# Engineering an antibody Fv against a putative Bacteroidia virulence factor

The target was a putative quorum-sensing-regulated virulence factor from Bacteroidia.

Target sequence: MSKGRYDNDEMPFGKHRGTKMANVPAQYLKYIYDEGIVSIKRWNDVYWYIRDNMDAIEKELNEQKS

Starting Fv, numbered sequentially along each chain: VH: QVQLVQSGAEVKKPGSSVKVSCKASGGSINNYAISWVRQAPGQGLEWMGGIVLFYEITNYAQKFQGRVTITADESSAYMELSSLRSEDTAVYYCATKPISIPMFPFQYWGQGTLVTVSS VL: DIQMTQSPSTLSASVGDRVTITCRASQNIKNNLAWYQQKPGKAPNLLIYKASNLYTGVPSRFSGSGSGTEFTLTISSLQPDDLATYYCQQARLLSTFGQGTKVEVK

The predicted pose of the binder on its target:
């Protein structure tokens, strides 16, 4: 019933299942968000975690391009 | 450059299941998301579901949830549709999009597999 | 799910005519729209990706425009080889297609 996950909660599906959310690669989080794999109706708590942390995720991805 | 070759046409009775295969050559399935798209005679394209093998993700259109199963290995993708009805008569296509370019459209398509469901 | 609505459903035009097909998304999809051409008995072929980019080998008479919720495929001078059905698609993995537009050459 929470709106989002916290850093110490585990990723619930896919390649990074069981990994703490803070340790899931930014590229993977961006991918599942952009492709609509997570949404308000699909994996809602993961969706909100990504929304809440999008600035940090994008900053990490932009620094990796440099 | 990926080439997708699908299994041959099938004739099925109502209530049975069909499994269509899609063999990829010229590249690894791990580089792509593989989707299944069907087209009933005289009708438009309908996305059924897809698999991203590298990321261990499978998604289905709500309409097919519970009747469709999509799987893959390194060389092939498979789509199984159960509880067939006459409305499932269609050409079934596999199609690929690259993982590396998010939201890129389907650039490679299989030749299609006709599945006919009749009594 | 994102719904894609194409118009018109069918059009007839003469060789040399400028043809315009529109596609409307039920929500903002930015530029994540593709156009496909499908000839009878064949799989669809990609024409346009990211709303406006011509895919490799596609003739320059095809162009795409739009962003957000409204998109257009234009054929600047219709040729006999362009007789086909055209589909738009929002290009996420969980994708949806427009209903199609059948183009007939008179």
């Amino acid at each position: 019933m929470s709106k989002g996950r916290y850093d110490n909660d585990e990723m619930p599906f896919g390649k990074h299942r069981g990994t703490k959310m803070a340790n899931v690669p930014a590229q993977y989080l961006k991918y599942i968000y952009d492709e609509g794999i997570v949404s308000i109706k699909r994996w809602n708590d993961v969706y909100w975690y990504i929304r809440d942390n999008m600035d940090a995720i994008e900053k990490e991805l932009n620094e990796q391009k440099s | 450059q990926v080439q997708l070759v699908q299994s041959g046409a099938e004739v099925k009775k109502p209530g049975s299941s069909v499994k269509v295969s899609c063999k990829a050559s010229g590249g690894s399935i791990n580089n792509y998301a593989i989707s299944w798209v069907r087209q009933a005679p005289g009708q438009g394209l309908e996305w059924m579901g897809g698999i991203v093998l590298f990321y261990e993700i499978t998604n289905y259109a709500q309409k097919f949830q519970g009747r469709v199963t999509i799987t893959a290995d390194e060389s092939s993708a498979y789509m199984e549709l159960s509880s067939l009805r006459s409305e499932d008569t269609a050409v079934y296509y596999c199609a690929t999009k690259p993982i590396s370019i998010p939201m890129f459209p389907f650039q490679y398509w299989g030749q299609g597999t006709l599945v006919t469901v009749s009594s | 799910d994102i719904q894609m609505t194409q118009s018109p459903s069918t059009l007839s035009a003469s060789v040399g005519d400028r043809v315009t097909i529109t596609c409307r998304a039920s929500q903002n999809i930015k530029n994540n729209l593709a156009w496909y051409q499908q000839k009878p008995g064949k799989a669809p072929n990609l024409l346009i990706y990211k709303a406006s980019n011509l895919y490799t080998g596609v003739p320059s008479r095809f162009s795409g425009s739009g962003s957000g919720t409204e998109f257009t495929l234009t054929i600047s001078s219709l040729q006999p080889d362009d007789l086909a059905t055209y589909y738009c698609q929002q290009a996420r993995l969980l994708s949806t297609f427009g209903q199609g537009t059948k183009v007939e050459v008179k």

All structures and binding effects described here were computed, and only experiments could confirm them.

## CDR contacts from target Y31 to R42

The first step was VH P102S, at a CDR-H3 proline that only grazed target E35. Against the starting design, the mutation was predicted to leave binding about unchanged, and it was not kept. The serine lay against target D34 and hydrogen bonded to it. A new hydrogen bond often gains little, because both partners must give up bonds to water, and that may have been the case here.

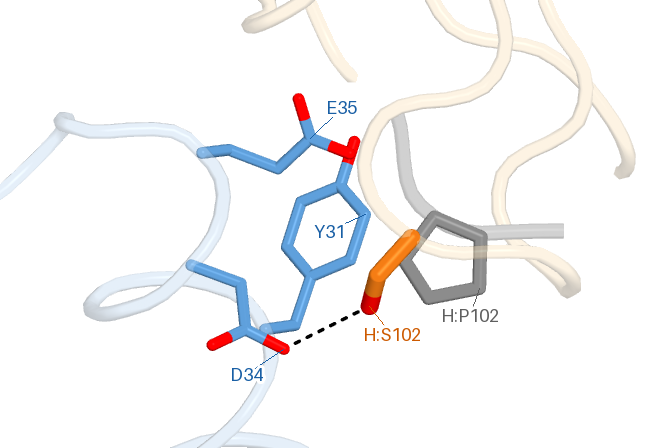
VH P102S is shown beside target Y31, D34 and E35, with the old side chain in gray, the new one in orange and the target residues in blue. Only one of the repeated predictions is pictured each time, with dashes for its possible hydrogen bonds; only those that persist from model to model count as bonds in the text.

VH N59D replaced a CDR-H2 asparagine that lay just within reach of target I37 and R42. With this mutation, the modelled hold on the target was much the same, so the asparagine stayed. The aspartate formed a salt bridge with target R42, while VL L94 lost its contact with target I37. The gain and the loss may have cancelled.

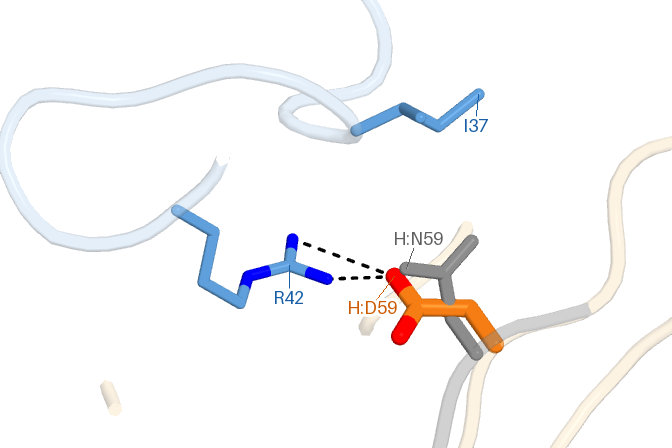
VH N59D is shown with target I37 and R42.

VL R92Q changed a CDR-L3 arginine that hydrogen bonded to the backbone of target D34 and rested against target E35 and G36. In the prediction, the mutant looked like an improvement, and it became the best design so far. Glutamine kept the hydrogen bond and the packing against E35 but gave up G36. These contacts did not explain the gain, although a shorter, neutral side chain may have been less costly to fix in place and shield from water.

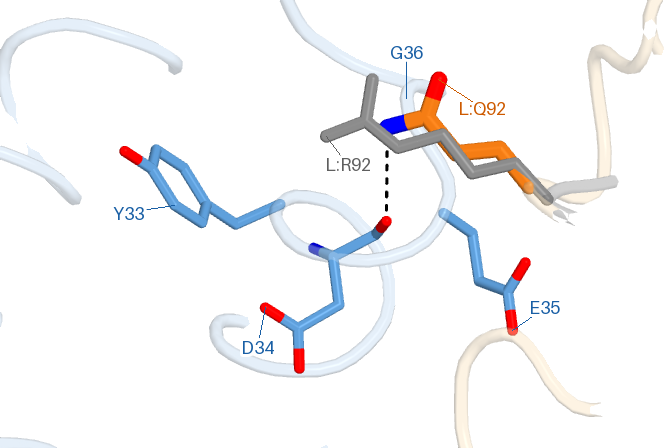
VL R92Q appears beside target Y33, D34, E35 and G36.

VH I99M altered a CDR-H3 isoleucine that leaned on target Y31. The predicted interface was about as good as that of the best design so far, and the isoleucine stayed. Methionine also met Y31, while VH I57 gained contact with target F13 and VH E56 lost target G14. The tyrosine ring apparently accepted either a branched or a flexible hydrophobic partner.

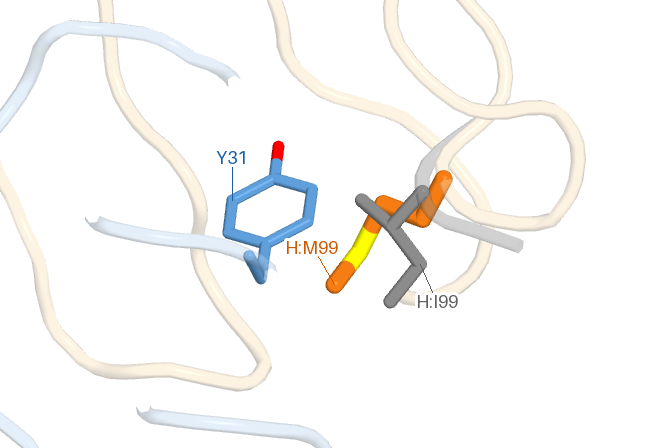
VH I99M is drawn with target Y31.

## CDR-H2 and the loops around target E35

VH V52D+Y55I changed two CDR-H2 residues. The valine had touched target Y31, and the tyrosine had lain against target Y28 and Y31 while sharing a main-chain hydrogen bond with target K15. The pair rendered the Fv far weaker in predicted binding and was discarded.

The new residues nevertheless made contacts. VH D52 hydrogen bonded to target Y31, and VH I55 kept the K15 bond, added a backbone bond to target Y28 and touched target Y28, Y31, I32 and I37. VH F54 exchanged its bond to K15 for packing against target Q27, Y28 and Y31, while VH E56 lost target G14 and VH I57 lost target Y28. A charge placed against an aromatic patch, or the loss of the tyrosine ring, could have outweighed the new contacts.

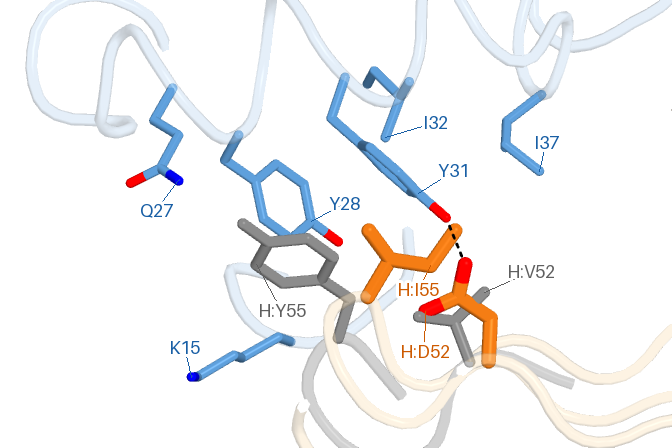
VH V52D+Y55I is shown with target K15, Q27, Y28, Y31, I32 and I37.

VH F54I+VL Q92Y replaced a phenylalanine that made a backbone hydrogen bond to target K15 and the glutamine that engaged target D34 and E35. In the model, the pair appeared to leave the Fv worse at binding, and it was dropped. The isoleucine only brushed K15, and the tyrosine stayed against E35 without bonding to D34. VH N59 gained a hydrogen bond to target R42, but VL L94 lost target I37. With a hydrogen bond gone at each mutated site, neither mutation could be singled out.

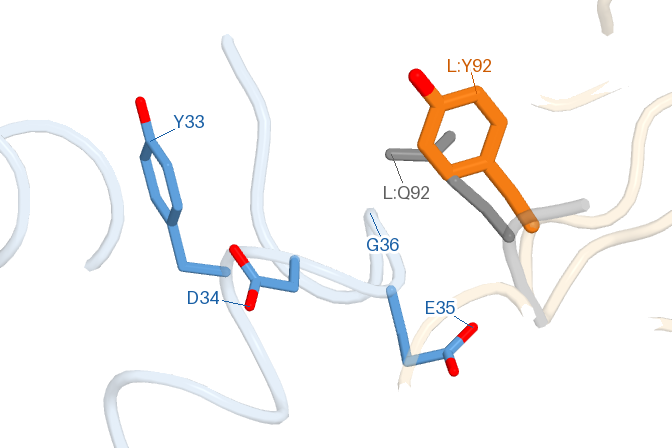
VL Q92Y appears beside target Y33, D34, E35 and G36.

VH Y55H+M103H put histidines in place of the tyrosine at target K15, Y28 and Y31 and of a CDR-H3 methionine, which touched target D34 and made a backbone hydrogen bond to target E35. Against the best design so far, the mutant was predicted to be a far poorer binder and was set aside. No reliable bound arrangement emerged, so its contacts could not be read. Making two packing residues more polar may have weakened both loops at once.

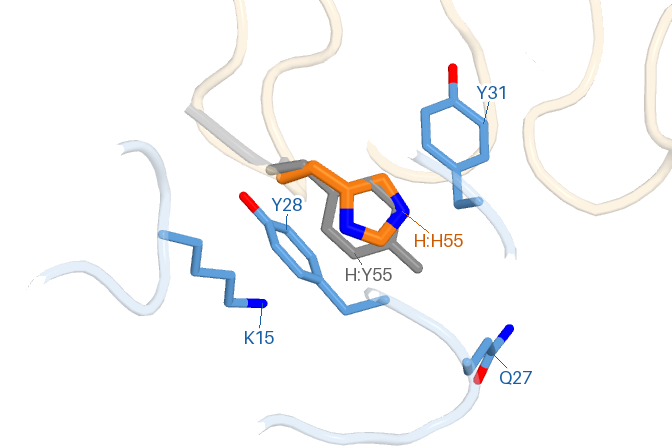
VH Y55H is drawn with target K15, Q27, Y28 and Y31.

VH F54Y+K97R made conservative changes to the phenylalanine bonded to target K15 and to a CDR-H3 lysine that formed a salt bridge with target E35. With these mutations, the computed hold on the target loosened, and neither was kept. Both interactions survived, but VH V52 and I99 lost target Y31, and VL L94 lost target I37. One or both of the larger side chains may have disturbed the surrounding packing.

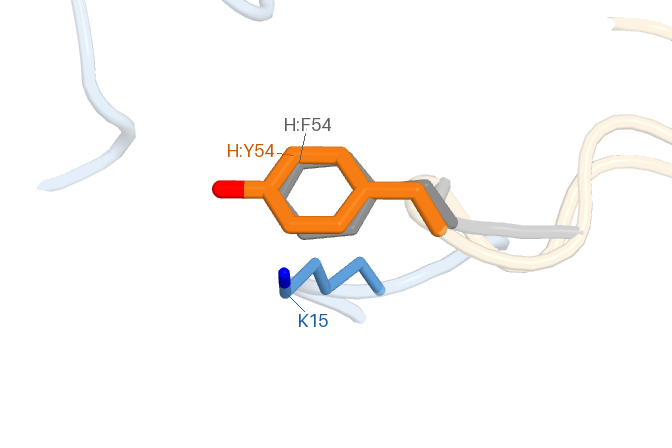
VH F54Y is shown with target K15.

VL Q92I replaced the glutamine that bonded to the backbone of target D34 and lay against target E35. The mutant looked about even in predicted binding, and glutamine was retained. Isoleucine kept the E35 contact without the hydrogen bond, which suggested that the bond was dispensable. The earlier gain at this position may therefore have come mainly from removing arginine.

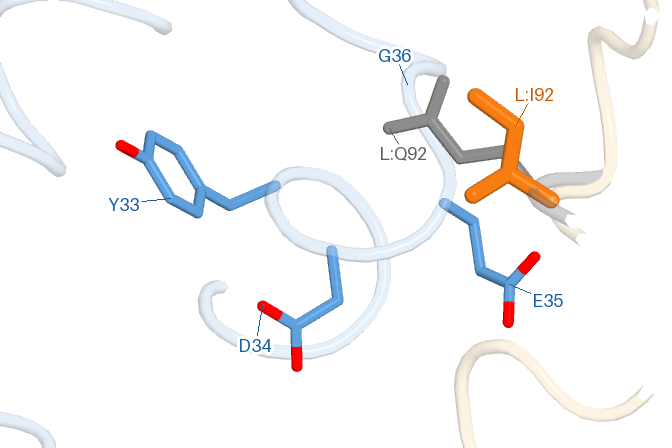
VL Q92I appears beside target Y33, D34, E35 and G36.

VH Y55Q+VL L94S changed the tyrosine that rested on target Y28 and Y31 and a CDR-L3 leucine that covered target I37 and R42. The predicted interface was worse than that of the best design so far, and the pair was rejected. Glutamine kept the tyrosine's partners and added a backbone bond to Y28, while serine traded the leucine's packing for hydrogen bonds to the main chain of target E35 and G36. VH F54 lost its bond to target K15, and VH I57 shifted from target Y28 to Y31. The added polar bonds apparently did not repay the loss of nonpolar surface.

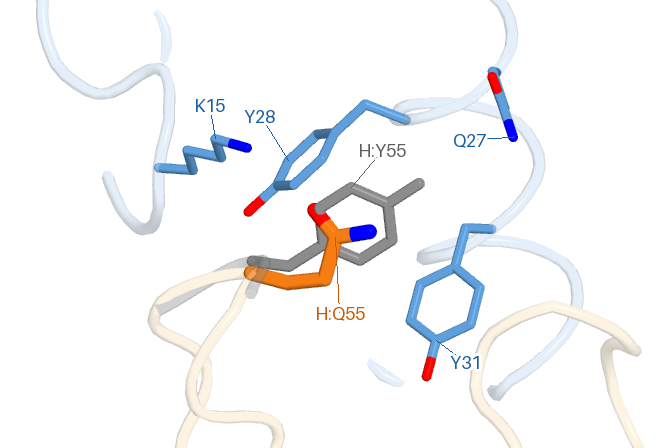
VH Y55Q is drawn with target K15, Q27, Y28 and Y31.

VH K97H+VL L93Y altered two partners of target E35. The lysine supplied the salt bridge, and the leucine bonded to E35 through its backbone while touching both E35 and target I37. The pair rendered the Fv far less effective at binding in the model and was not carried forward. Histidine made only a hydrogen bond to E35, and the tyrosine lay against target G36, I37 and R42, away from E35. VL Q92 lost its bond to target D34, VH I99 lost target Y31, and VH E56 lost target G14. Disruption of the network around E35 was a likely cause.

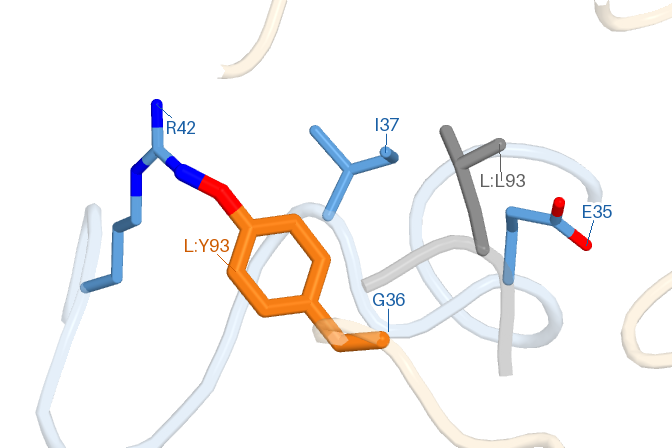
VL L93Y is shown beside target E35, G36, I37 and R42, with the previous Fv superimposed on the new pose.

## CDR-H2 beside target K15

VH F54E+I99M replaced the phenylalanine whose backbone bonded to target K15 and the isoleucine against target Y31. In the model, the pair appeared to leave the Fv better at binding, and both mutations joined VL R92Q in the best design so far. Glutamate formed a salt bridge with K15, methionine kept the Y31 contact, and VH Y55 gained a backbone hydrogen bond to target Y28. Because I99M alone had made little difference, the new charge pair was the probable source of the gain, although the two mutations may have cooperated.

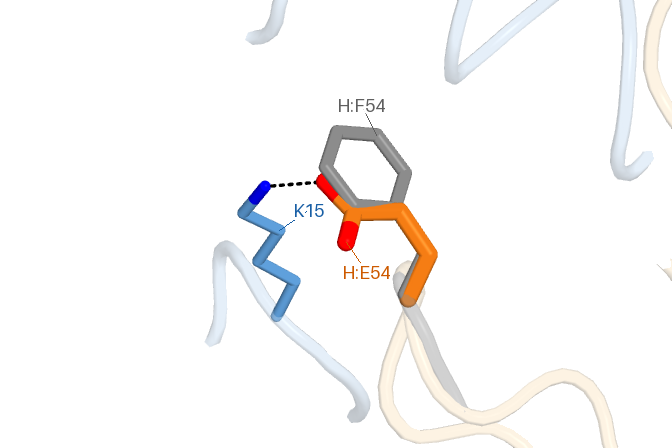
VH F54E is shown with target K15.

VH Y55V+E56D shortened the tyrosine that engaged target K15, Y28 and Y31 and the neighbouring glutamate, which lay along target G14 and K15. Against the best design so far, the pair was predicted to leave a much poorer binder, and it was discarded. Aspartate kept the glutamate's contacts. Valine still bonded to K15 and touched Y28, but lost the hydrogen bond to Y28 and the packing against Y31, while VH I57 moved from target Y28 to F13. Valine may have been too short to span both target rings, though its effect was not isolated.

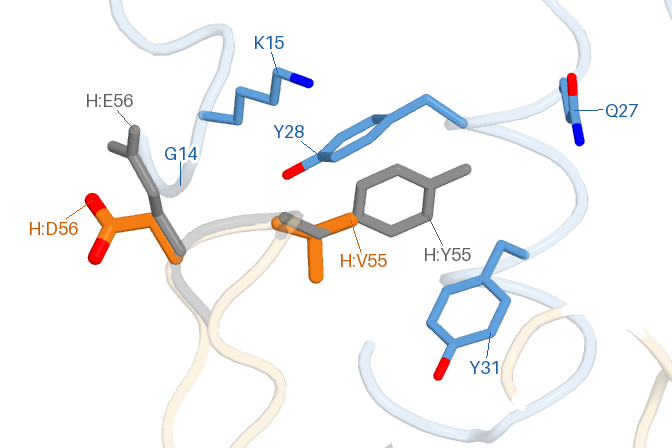
VH Y55V+E56D appears beside target G14, K15, Q27, Y28 and Y31.

VH E54L+K97L put leucines in place of the residues that formed salt bridges with target K15 and E35. With this pair, the predicted hold on the target loosened greatly, so the charged residues stayed. VH L54 scarcely reached K15, and VH L97 found no stable partner. The salt bridge from VL D1 to target R42 also disappeared, as did the main-chain bond between VL L93 and target E35 and the contact of VL L94 with target I37. Leaving the target's charges without their counterparts probably accounted for much of the loss.

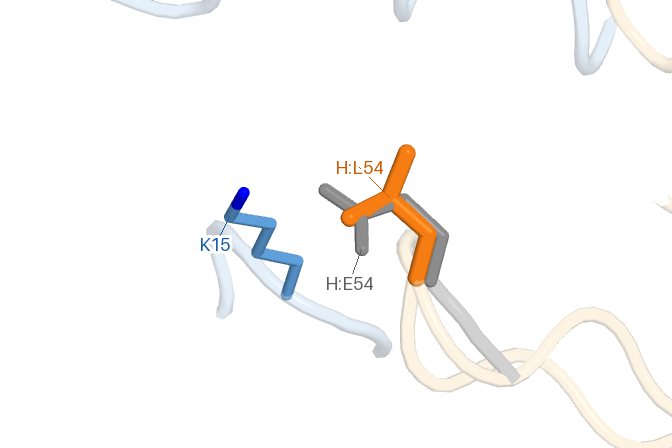
VH E54L is drawn with target K15.

## CDR-H1, CDR-L1 and the edge near target R42

VH I34L+VL N32V changed one residue in CDR-H1 and one in CDR-L1, neither in steady contact with the target. The mutant looked like an improvement in predicted binding and became the best design so far. The new residues made no lasting contact either, and the only addition was VH I57 against target F13. An indirect effect on loop shape was possible, but the contacts did not show how the gain arose or which mutation supplied it.

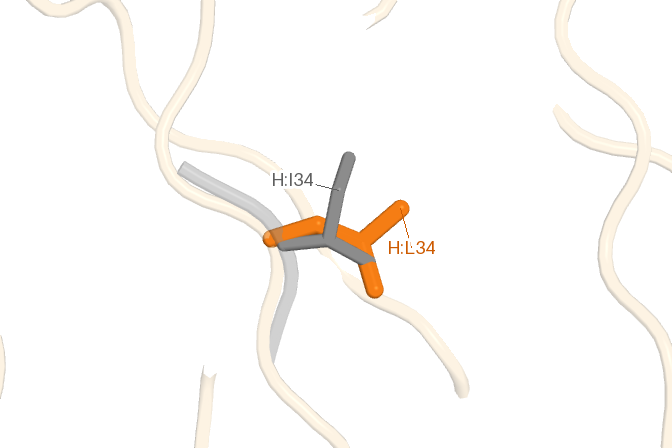
VH I34L is shown alone, since no target residue lies near enough to be drawn.

VH N59S+VL L94F replaced the asparagine that grazed target I37 and the leucine that rested on target I37 and R42. The predicted interface was about equal to that of the best design so far, and the pair was not kept. Serine had no steady partner. Phenylalanine lost I37 but lay against target G36 and R42 and shared a main-chain bond with target E35, while VH I57 lost target F13. These exchanges seemed to balance.

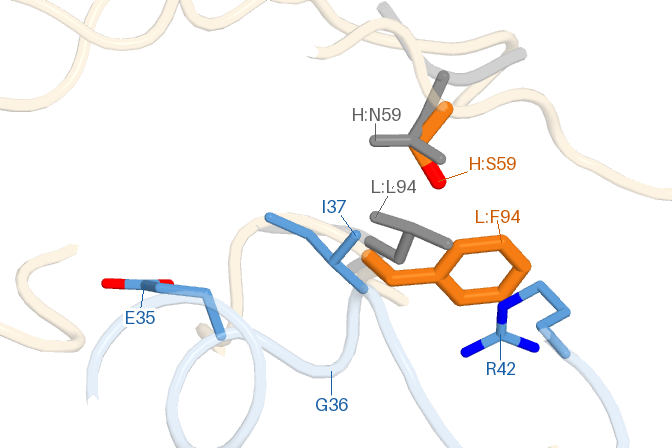
VH N59S+VL L94F appears beside target E35, G36, I37 and R42.

## The assembled interface

The best design overall carried VH I34L+F54E+I99M and VL N32V+R92Q. It was predicted to bind far better than the starting Fv, and its interface was modelled with confidence.

Final sequence: VH: QVQLVQSGAEVKKPGSSVKVSCKASGGSINNYALSWVRQAPGQGLEWMGGIVLEYEITNYAQKFQGRVTITADESSAYMELSSLRSEDTAVYYCATKPMSIPMFPFQYWGQGTLVTVSS VL: DIQMTQSPSTLSASVGDRVTITCRASQNIKNVLAWYQQKPGKAPNLLIYKASNLYTGVPSRFSGSGSGTEFTLTISSLQPDDLATYYCQQAQLLSTFGQGTKVEVK

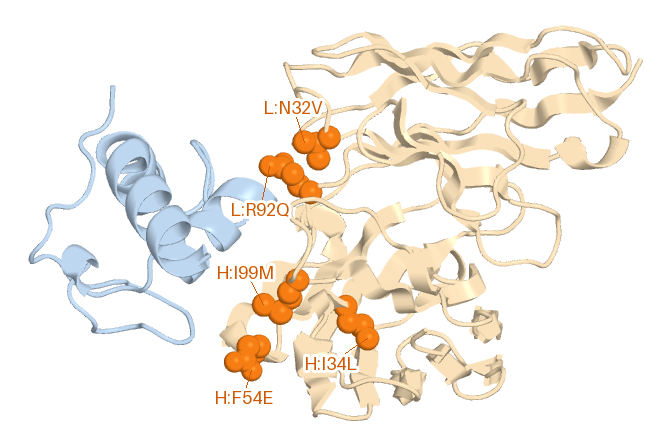
The whole final complex is shown with the target in pale blue, the Fv in pale orange and the side chains that differ from the start as orange spheres.

The predictions favored opposite charges facing two target residues, with glutamate at VH 54 for target K15 and lysine at VH 97 for target E35. They also favored broad nonpolar packing on target Y28 and Y31, centred on VH Y55 and supported by VH V52, VH I57 and either methionine or isoleucine at VH 99. Along target D34 to R42, the preferred arrangement combined backbone hydrogen bonds from VH M103 and VL L93 with a medium-sized neutral residue at VL 92 and a large hydrophobic one at VL 94. Away from the direct contacts, VH L34 and VL V32 were favored as a pair.

The changes to avoid were replacements of VH Y55 or VH K97. Every variant lacking either was predicted to bind worse, although each also carried a second mutation. Extra hydrogen bonds or salt bridges did not by themselves ensure a predicted gain, and the salt bridge to target K15 was favored in a design that kept the surrounding packing intact.